The starting design was a nanobody modelled against a Knr4/Smi1-like domain-containing protein from Bacteroidota. Everything said here about structures and binding rests on computational prediction rather than measurement.

Target sequence: MNLLSQHLQFITKKSDHETLNKRFQTRYSYLPDDYLAFLKTYSLLTNQSDTTWFNSIADFNETNDENDFKWNEFEIQSLDAFDGDVEIEQEVKNFWNKHIPIILSVKKGYSYFAINVSEENFGKIYYGDEPEFEEAVLVSNSFTSFIEAIQNKSLKKEYLDLF

Starting nanobody: QVQLVESGGGLVRTGGSLRLSCAASGSISRIIIVKWYRQAPGLQREWIATIGFRGLVEYASSVEGRFTGSRENEETVYLYLNNLEPEDTAVYYCEVEDPRLGVSYWGQGTQVTVSS

Computed backbone of the complex, before any changes:
């Protein structure tokens, strides 16, 4: 649904027909259909200050030039913080194998929204922030409901203020 | 403490070009938001561009199409001034915002003078 750009004054660019690459699809073999349809709609979707953005197919494919702040930056930071602790490193990897970061924010510190792709929680939307990124909380039961809640401004004020 | 230094200003003829830079040093690891302003003598400071965290640039209508902003790295951004006109004569300032801390930093400004 294209109303996000109209109601929240997001900066948008329509899709360039890029598809998710093999590396991404090997890690995340199945995506919720509503998220996948949305992902194919925009090549750029960000707030006015470019401090909160939806990860694009190009971001996931890592074809957006030499930007050091990657789609999986928070996984990288968590692994770096626990370097040498194999058990915790595996827990971090297990978390991110089940959670695709769909929105990243630097507006009020580092935070994200992610879509869960595990069988048990498939399609649910979670929120996390620094310093313990993997201590995520449930925000919505589906991507569609999450987008509707953003549009209707029915999310917690804390989340809405990121946009 | 964070220090910002604007540079690249100077005297140029109408139609000329300049590259301004805004460089941060000190206790800042990454520039989050950079805003460019200019102030002509006797006028209020005018916002002209915002360079976002990932390099997306928003421009004021007065400079759109002539000015181009870019992010060089984590600590430096550029503003390219093309097709300069005498009306562009001003002191140009950068402001770096760090929304994590709720603070802004300003540089001292760099003079741009466009002669006929």
């Amino acid at each position: 649904m294209n109303l996000l750009s109209q109601h929240l004054q997001f900066i948008t660019k329509k899709s360039d027909h890029e598809t998710l690459n093999k590396r991404f699809q090997t890690r995340y073999s199945y995506l919720p259909d509503d998220y996948l349809a949305f992902l194919k709609t925009y090549s750029l979707l960000t707030n006015q200050s470019d401090t909160t953005w939806f990860n694009s197919i190009a971001d996931f494919n890592e074809t957006n030039d030499e930007n050091d702040f990657k789609w999986n930056e928070f996984e990288i930071q968590s692994l770096d913080a626990f370097d040498g602790d194999v058990e915790i490193e595996q827990e971090v990897k297990n978390f991110w194998n089940k959670h695709i970061p769909i929105i990243l924010s630097v507006k009020k510190g580092y935070s994200y929204f992610a879509i869960n792709v595990s069988e048990e929680n498939f399609g649910k939307i979670y929120y996390g922030d620094e310093p313990e990124f993997e201590e995520a909380v449930l925000v919505s039961n589906s991507f569609t409901s999450f987008i509707e809640a953003i549009q209707n401004k029915s999310l917690k004020k804390e989340y809405l203020d990121l946009f | 403490q964070v220090q910002l230094v604007e540079s690249g200003g100077g005297l140029v003829r109408t139609g000329g070009s300049l590259r301004l830079s805004c460089a941060a040093s000190g206790s800042i690891s990454r520039i989050i938001i950079v805003k460019w302003y200019r102030q002509a003598p006797g006028l209020q400071r005018e916002w002209i561009a915002t360079i976002g965290f990932r390099g997306l640039v928003e421009y004021a209508s007065s400079v759109e199409g002539r000015f181009t902003g870019s992010r060089e790295n984590e600590e430096t951004v550029y503003l390219y001034l093309n097709n300069l006109e005498p009306e562009d004569t001003a002191v140009y300032y950068c402001e770096v915002e760090d929304p994590r801390l709720g603070v802004s930093y300003w540089g001292q400004g760099t003079q741009v003078t466009v002669s006929s």

Residues are numbered sequentially along each chain, without an antibody numbering scheme. In CDR2, the binder's F53 lay against the target's W53, F69 and V106. Binder R54 formed salt bridges with target D50 and D59, and binder L56 rested on target I11 and D50. From CDR1, I33 touched the target's T51, while P99 and R100 of CDR3 reached the target's stretch from K107 to Y110 and its E130. Framework E74 sat near a like charge, target D68.

## Step 1: F53W

The mutation F53W enlarged the binder's aromatic ring that lay against the target's W53, F69 and V106. The variant was predicted to bind worse, and the starting design remained the working design.

It had no reliable pose from which to read contacts. A site that accommodates a phenyl ring may be the wrong shape for the larger indole.

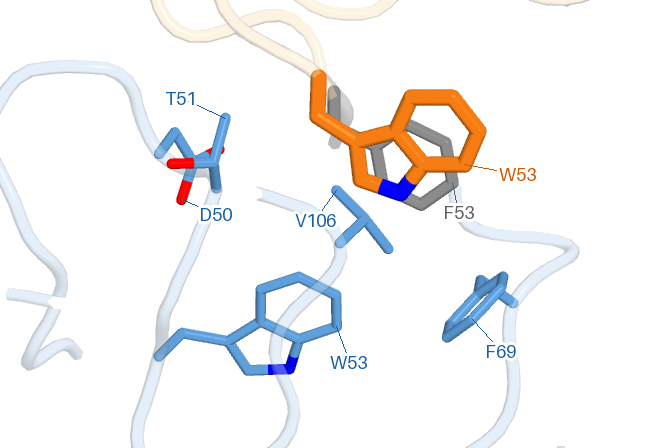
F53W near target W53, F69 and V106, with the old side chain in gray, the new one in orange and target residues in blue. Dashes in these pictures mark polar contacts in a single prediction; some don't hold up in repeat predictions, and the text doesn't count them.

## Step 2: G55K, P99Y and R100K

Binder G55 had grazed the target's D50, and P99 had rested on target K107. Binder R100 had lain against target G109 and Y110 and paired with E130. In silico, G55K, P99Y and R100K together raised affinity, and all three entered the working design.

K55 made a backbone hydrogen bond to target D50, while Y99 and K100 only brushed target K107 and K108. The binder's R30 took over the contacts with target Y110 and E130, and its I32 met target V106. Binder R54 lost its backbone bond to D50 and its salt bridge to D59, and E74 moved clear of target D68. This rearrangement may explain the gain, but no single mutation could be credited.

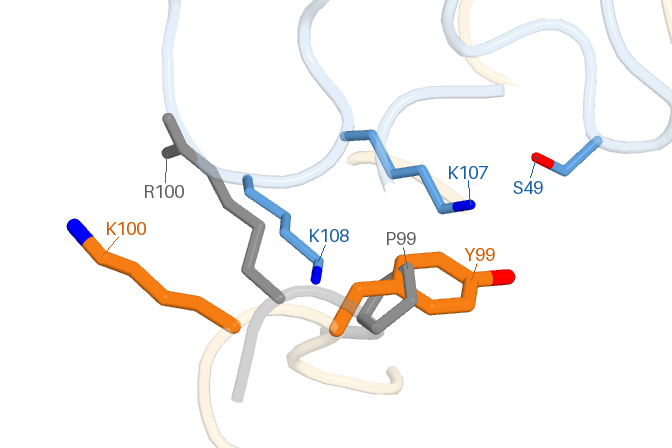
R100K and P99Y near target S49, K107 and K108, with the old binder superposed on the new pose.

## Step 3: I31L and R54Y

Binder I31 had no consistent contact with the target, whereas R54 lay against target D50 and W53 and formed a salt bridge with D50. The pair I31L and R54Y deserved a look because it greatly improved predicted binding. Both were carried forward.

Y54 nestled against target L44, W53 and D59, hydrogen-bonded to D59, and made backbone bonds with D50, including one between the two main chains. Binder F53 gained backbone bonds with D50 too, and I33 reached target S49 as L56 left it. Tyrosine offers a ring for nonpolar surfaces and a hydroxyl for a carboxylate, which suits this mixed patch. Since L31 still made no steady contact, Y54 was the likelier contributor, though it was not tested alone.

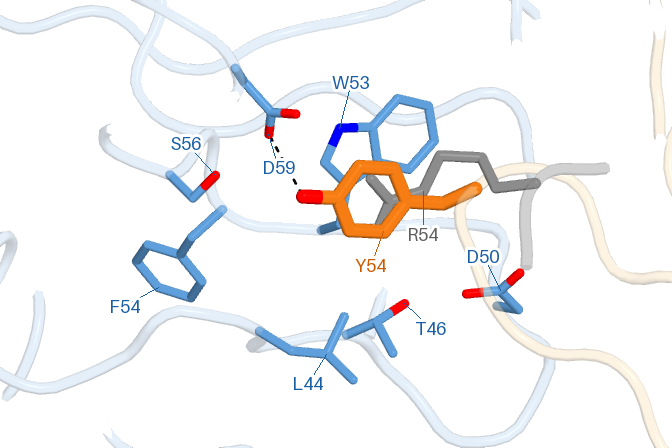
R54Y among target L44, D50, W53 and D59.

## Step 4: F53E and K55R

Binder F53 covered target W53, F69 and V106 and made backbone bonds to D50 and N67. Binder K55 touched target L44 and bonded to D50. The variant carrying F53E and K55R probably bound far worse, according to the model, and was set aside.

The pose shifted, and E53 kept only a backbone bond to D50. R55 gained a salt bridge with target D59 and hydrogen bonds to N67 and F69, while binder Y54 moved onto target F69 and V106. However, binder R30 lost target Y110 and E130, and I32 lost V106. The new polar contacts apparently could not make up for these losses and the missing ring.

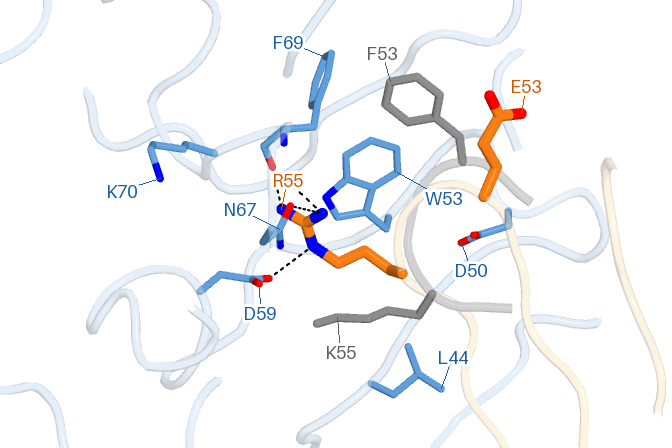
K55R and F53E near target D50, W53, D59, N67 and F69.

## Step 5: F53M and Y99G

F53M replaced the binder's ring in the nonpolar patch with a flexible chain, and Y99G removed a side chain that skimmed target K107. In silico, the pair sharply lowered affinity, so the working design stood.

M53 still reached target W53 and V106 but missed F69, and G99 had no lasting contact. Binder Y54 gained target T46 but lost its bond between main chains with D50, and L56 left target I11 and T46. Methionine may lack the flat shape that holds CDR2 in place, although glycine could also have loosened CDR3.

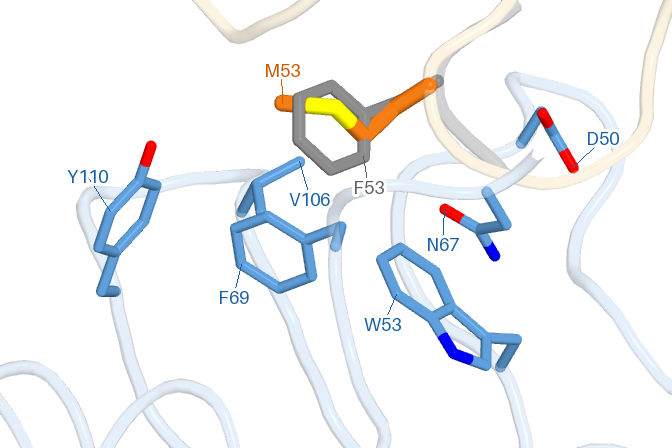
F53M near target D50, W53, F69 and V106.

## Step 6: R30H, Y54W and K100Y

Binder R30 engaged target Y110 and E130, Y54 spanned target L44, D50, W53 and D59, and K100 had no stable partner. The combination of R30H, Y54W and K100Y was notable for severely impairing predicted binding, and it was dropped.

The variant could not be placed with confidence. Histidine is shorter than arginine and mostly uncharged, and tryptophan lacks tyrosine's hydroxyl, so two anchors may have failed together.

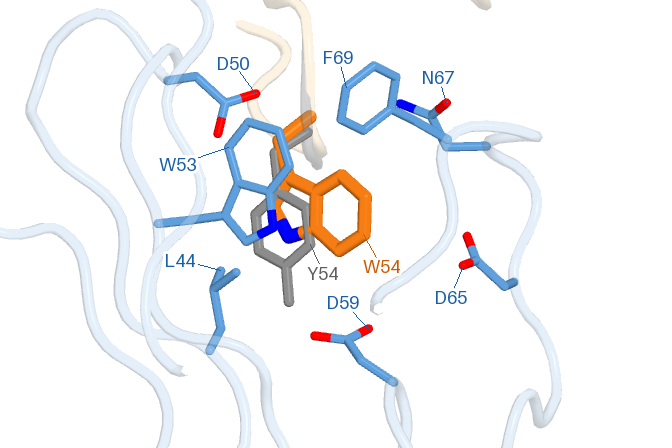
Y54W near target L44, D50, W53 and D59.

## Step 7: L56I and Y99F

Binder L56 rested on target I11, T46 and D50, with a backbone bond to D50, while Y99 lightly touched target K107. The variant with L56I and Y99F was expected to bind much worse and was not kept.

No dependable pose emerged, leaving the cause unclear. Isoleucine branches closer to the backbone than leucine and might have strained CDR2, but the lost hydroxyl at 99 could not be ruled out.

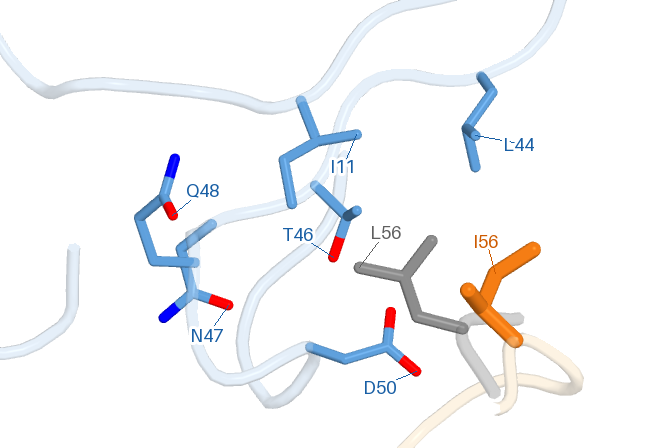
L56I near target I11, T46 and D50, with the variant superposed on the earlier design's pose.

## Step 8: R30W

R30W replaced the binder's arginine that leaned on target Y110, hydrogen-bonded to it and formed a salt bridge with E130. In silico, affinity fell steeply, and R30 was retained.

W30 made no persistent contact with the target. Arginine can lie along a ring while its charged tip reaches a carboxylate, a double role that tryptophan presumably could not fill.

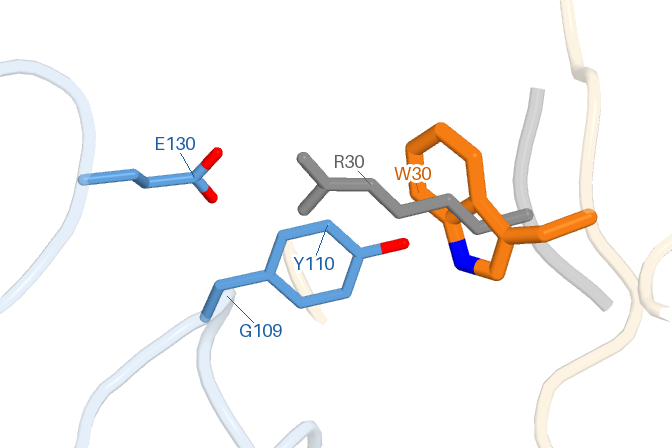
R30W near target G109, Y110 and E130.

## Step 9: I33V

I33V trimmed one carbon from the binder's side chain that pressed against target S49 and T51. It was worth a look because it improved predicted binding, and it joined the working design.

V33 only grazed those two residues, but the neighboring binder I32 gained contact with T51. The smaller side chain may have let CDR1 settle more comfortably against this target loop.

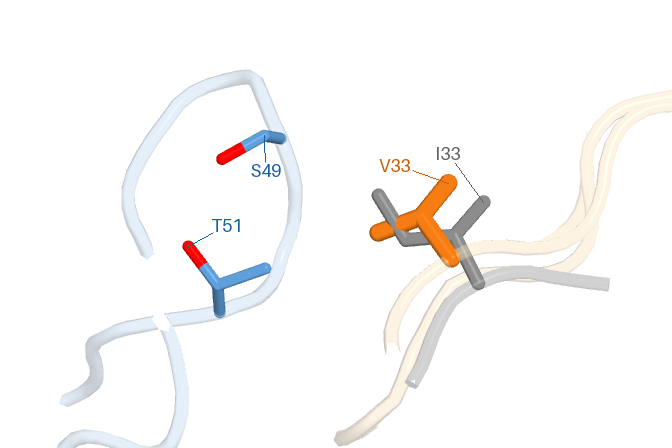
I33V beside target S49 and T51.

## Step 10: V33L, Y54D and K100Y

Binder V33 skirted target S49 and T51, Y54 sat among target L44, W53 and D59 with backbone bonds to D50 and N67, and K100 lay on target K108. With V33L, Y54D and K100Y, the variant probably bound far worse, by prediction, and was discarded.

Its position on the target was uncertain. Aspartate at 54 removed the ring and would bring a negative charge near target D50 and D59, a plausible cause, though the other mutations may have contributed.

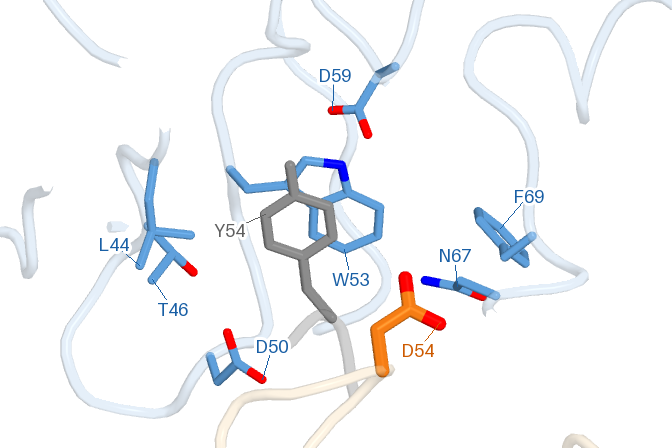
Y54D near target D50, W53 and D59, with the variant superposed on the earlier design's pose.

## Step 11: F53R

F53R put a long, charged side chain where the binder's ring met target W53, F69 and V106. In silico, it greatly reduced affinity, and F53 stayed.

The model found no convincing pose. Burying a charge among nonpolar residues is costly, and the nearby acidic target D50 apparently offered too little compensation.

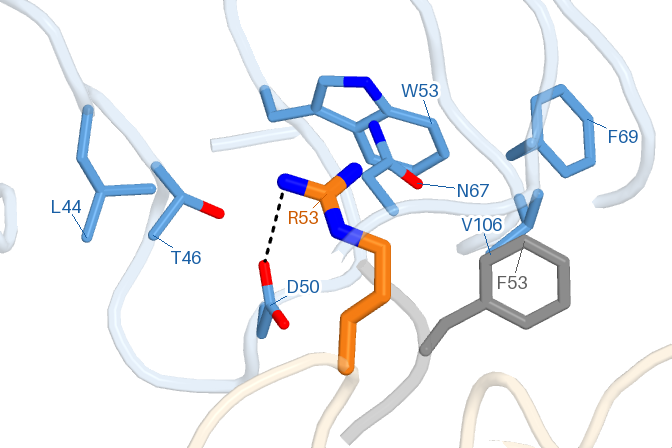
F53R near target D50, W53, F69 and V106.

## Step 12: V33N, L56Y and Y99N

Binder V33 lightly contacted target S49 and T51, L56 lay on target I11, T46 and D50, and Y99 rested on target K107. The set V33N, L56Y and Y99N drew attention because it heavily impaired predicted binding. None was carried forward.

N33 hydrogen-bonded to the backbone of target S49, and binder E74 met target F69. Y56 kept I11 and D50 but lost T46, N99 merely brushed target T51 and K107, and binder F53 lost its bond between main chains with D50. Poorer packing and a disturbed CDR2 backbone may have outweighed the new hydrogen bond.

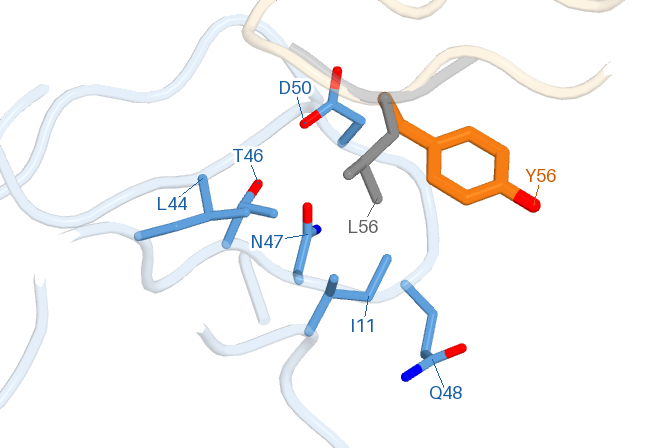
L56Y near target I11, T46 and D50.

## Step 13: Y54Q

Y54Q changed only the binder's tyrosine that touched target L44 and W53 and bonded to D50, D59 and N67. The variant was predicted to bind far worse, so Y54 remained.

Q54 kept W53 and a backbone bond to D50, touched N67 and bonded to the backbone of target F69. It lost L44, D59 and the bond between main chains. Binder K55 picked up target T46, W53 and a salt bridge with D59, evidently without making good the loss. This single mutation suggested that hydrogen bonding alone could not replace tyrosine's ring and hydroxyl.

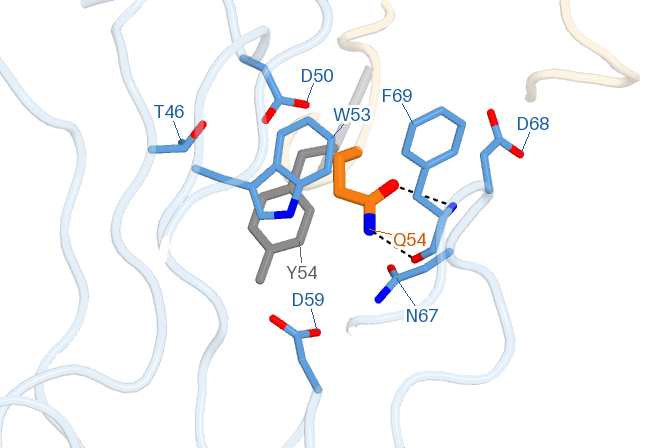
Y54Q near target D50, W53, D59, N67 and F69.

## Step 14: F53Y and Y99V

F53Y added a hydroxyl to the binder's ring against target W53, F69 and V106, and Y99V shortened the side chain on target K107. In silico, the pair lowered affinity, and the working design was unchanged.

Y53 preserved the contacts of phenylalanine, V99 touched target K108 instead of K107, and binder R30 lost its hydrogen bond to target Y110. That loss or a poorly accommodated hydroxyl might have mattered, but the contacts did not clearly explain the result.

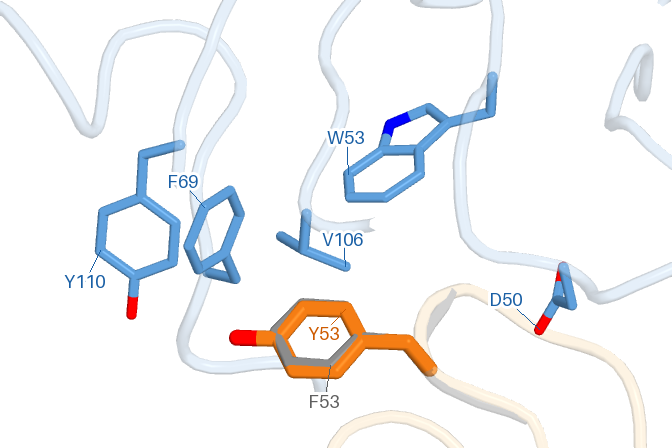
F53Y near target D50, W53, F69 and V106.

## Step 15: R30Y

R30Y placed a phenol where the binder's arginine engaged target Y110 and E130. The mutation was instructive because it strongly impaired predicted binding, and it was not adopted.

Y30 made only glancing contact with Y110, and the salt bridge was gone. As with tryptophan, an aromatic ring seemed no substitute for arginine's reach and charge.

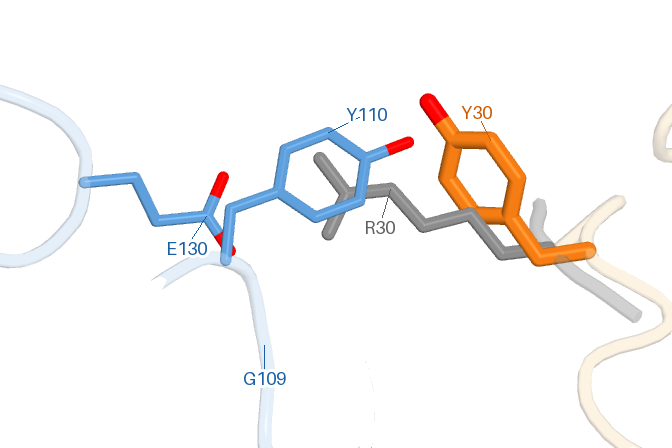
R30Y near target G109, Y110 and E130.

## Step 16: I32S and K55L

Binder I32 lay against target T51 and V106, while K55 touched target L44 and made a backbone bond to D50. The variant with I32S and K55L was computed to bind much worse and was set aside.

No trustworthy pose was obtained. Serine offers little nonpolar surface, and leucine removed a positive charge near acidic target residues, so either could have been responsible.

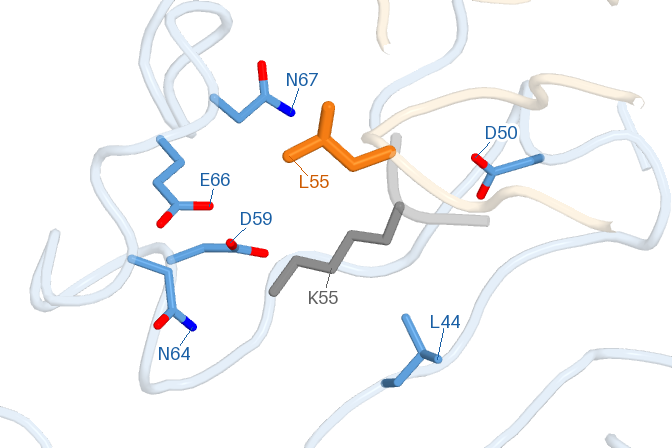
K55L near target L44, D50 and D59, with the variant superposed on the earlier design's pose.

## The resulting design

The best design was the one from step 9, carrying I31L, I33V, R54Y, G55K, P99Y and R100K. It was predicted to bind far better than the start, with a confidently modelled interface.

Final nanobody: QVQLVESGGGLVRTGGSLRLSCAASGSISRLIVVKWYRQAPGLQREWIATIGFYKLVEYASSVEGRFTGSRENEETVYLYLNNLEPEDTAVYYCEVEDYKLGVSYWGQGTQVTVSS

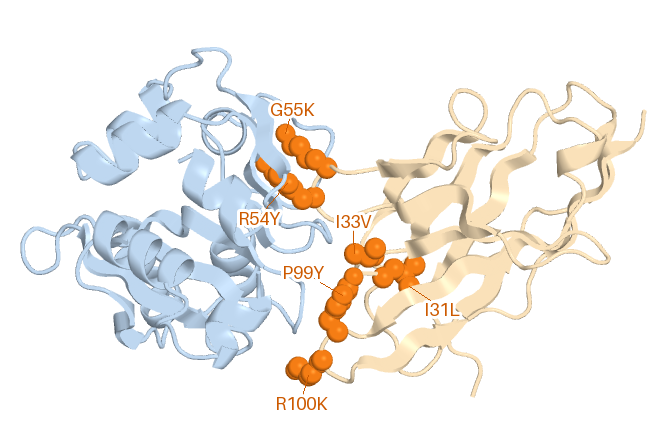
The whole final complex, with the target in pale blue, the binder in pale orange and side chains that differ from the start as orange spheres.

The predictions favored an interface centered on binder positions 53 to 56, with their backbone bonded to target D50. Position 53 did best with phenylalanine against target W53, F69 and V106, and position 54 with tyrosine spanning target L44, W53 and D59. Lysine at 55 and leucine at 56 completed the loop, although their alternatives were tested only alongside other mutations.

In CDR1, the predictions favored arginine at 30 for target Y110 and E130, and valine over isoleucine at 33. Isoleucine at 32 supplied nonpolar contact with target T51 and V106. Binder Y99 and K100 rested on target K107 and K108, but their individual value was unresolved. The changes to avoid, as modelled, were extra bulk or charge at 53, loss of the tyrosine at 54, aromatic replacements at 30, and new polar contacts gained at the expense of these anchors.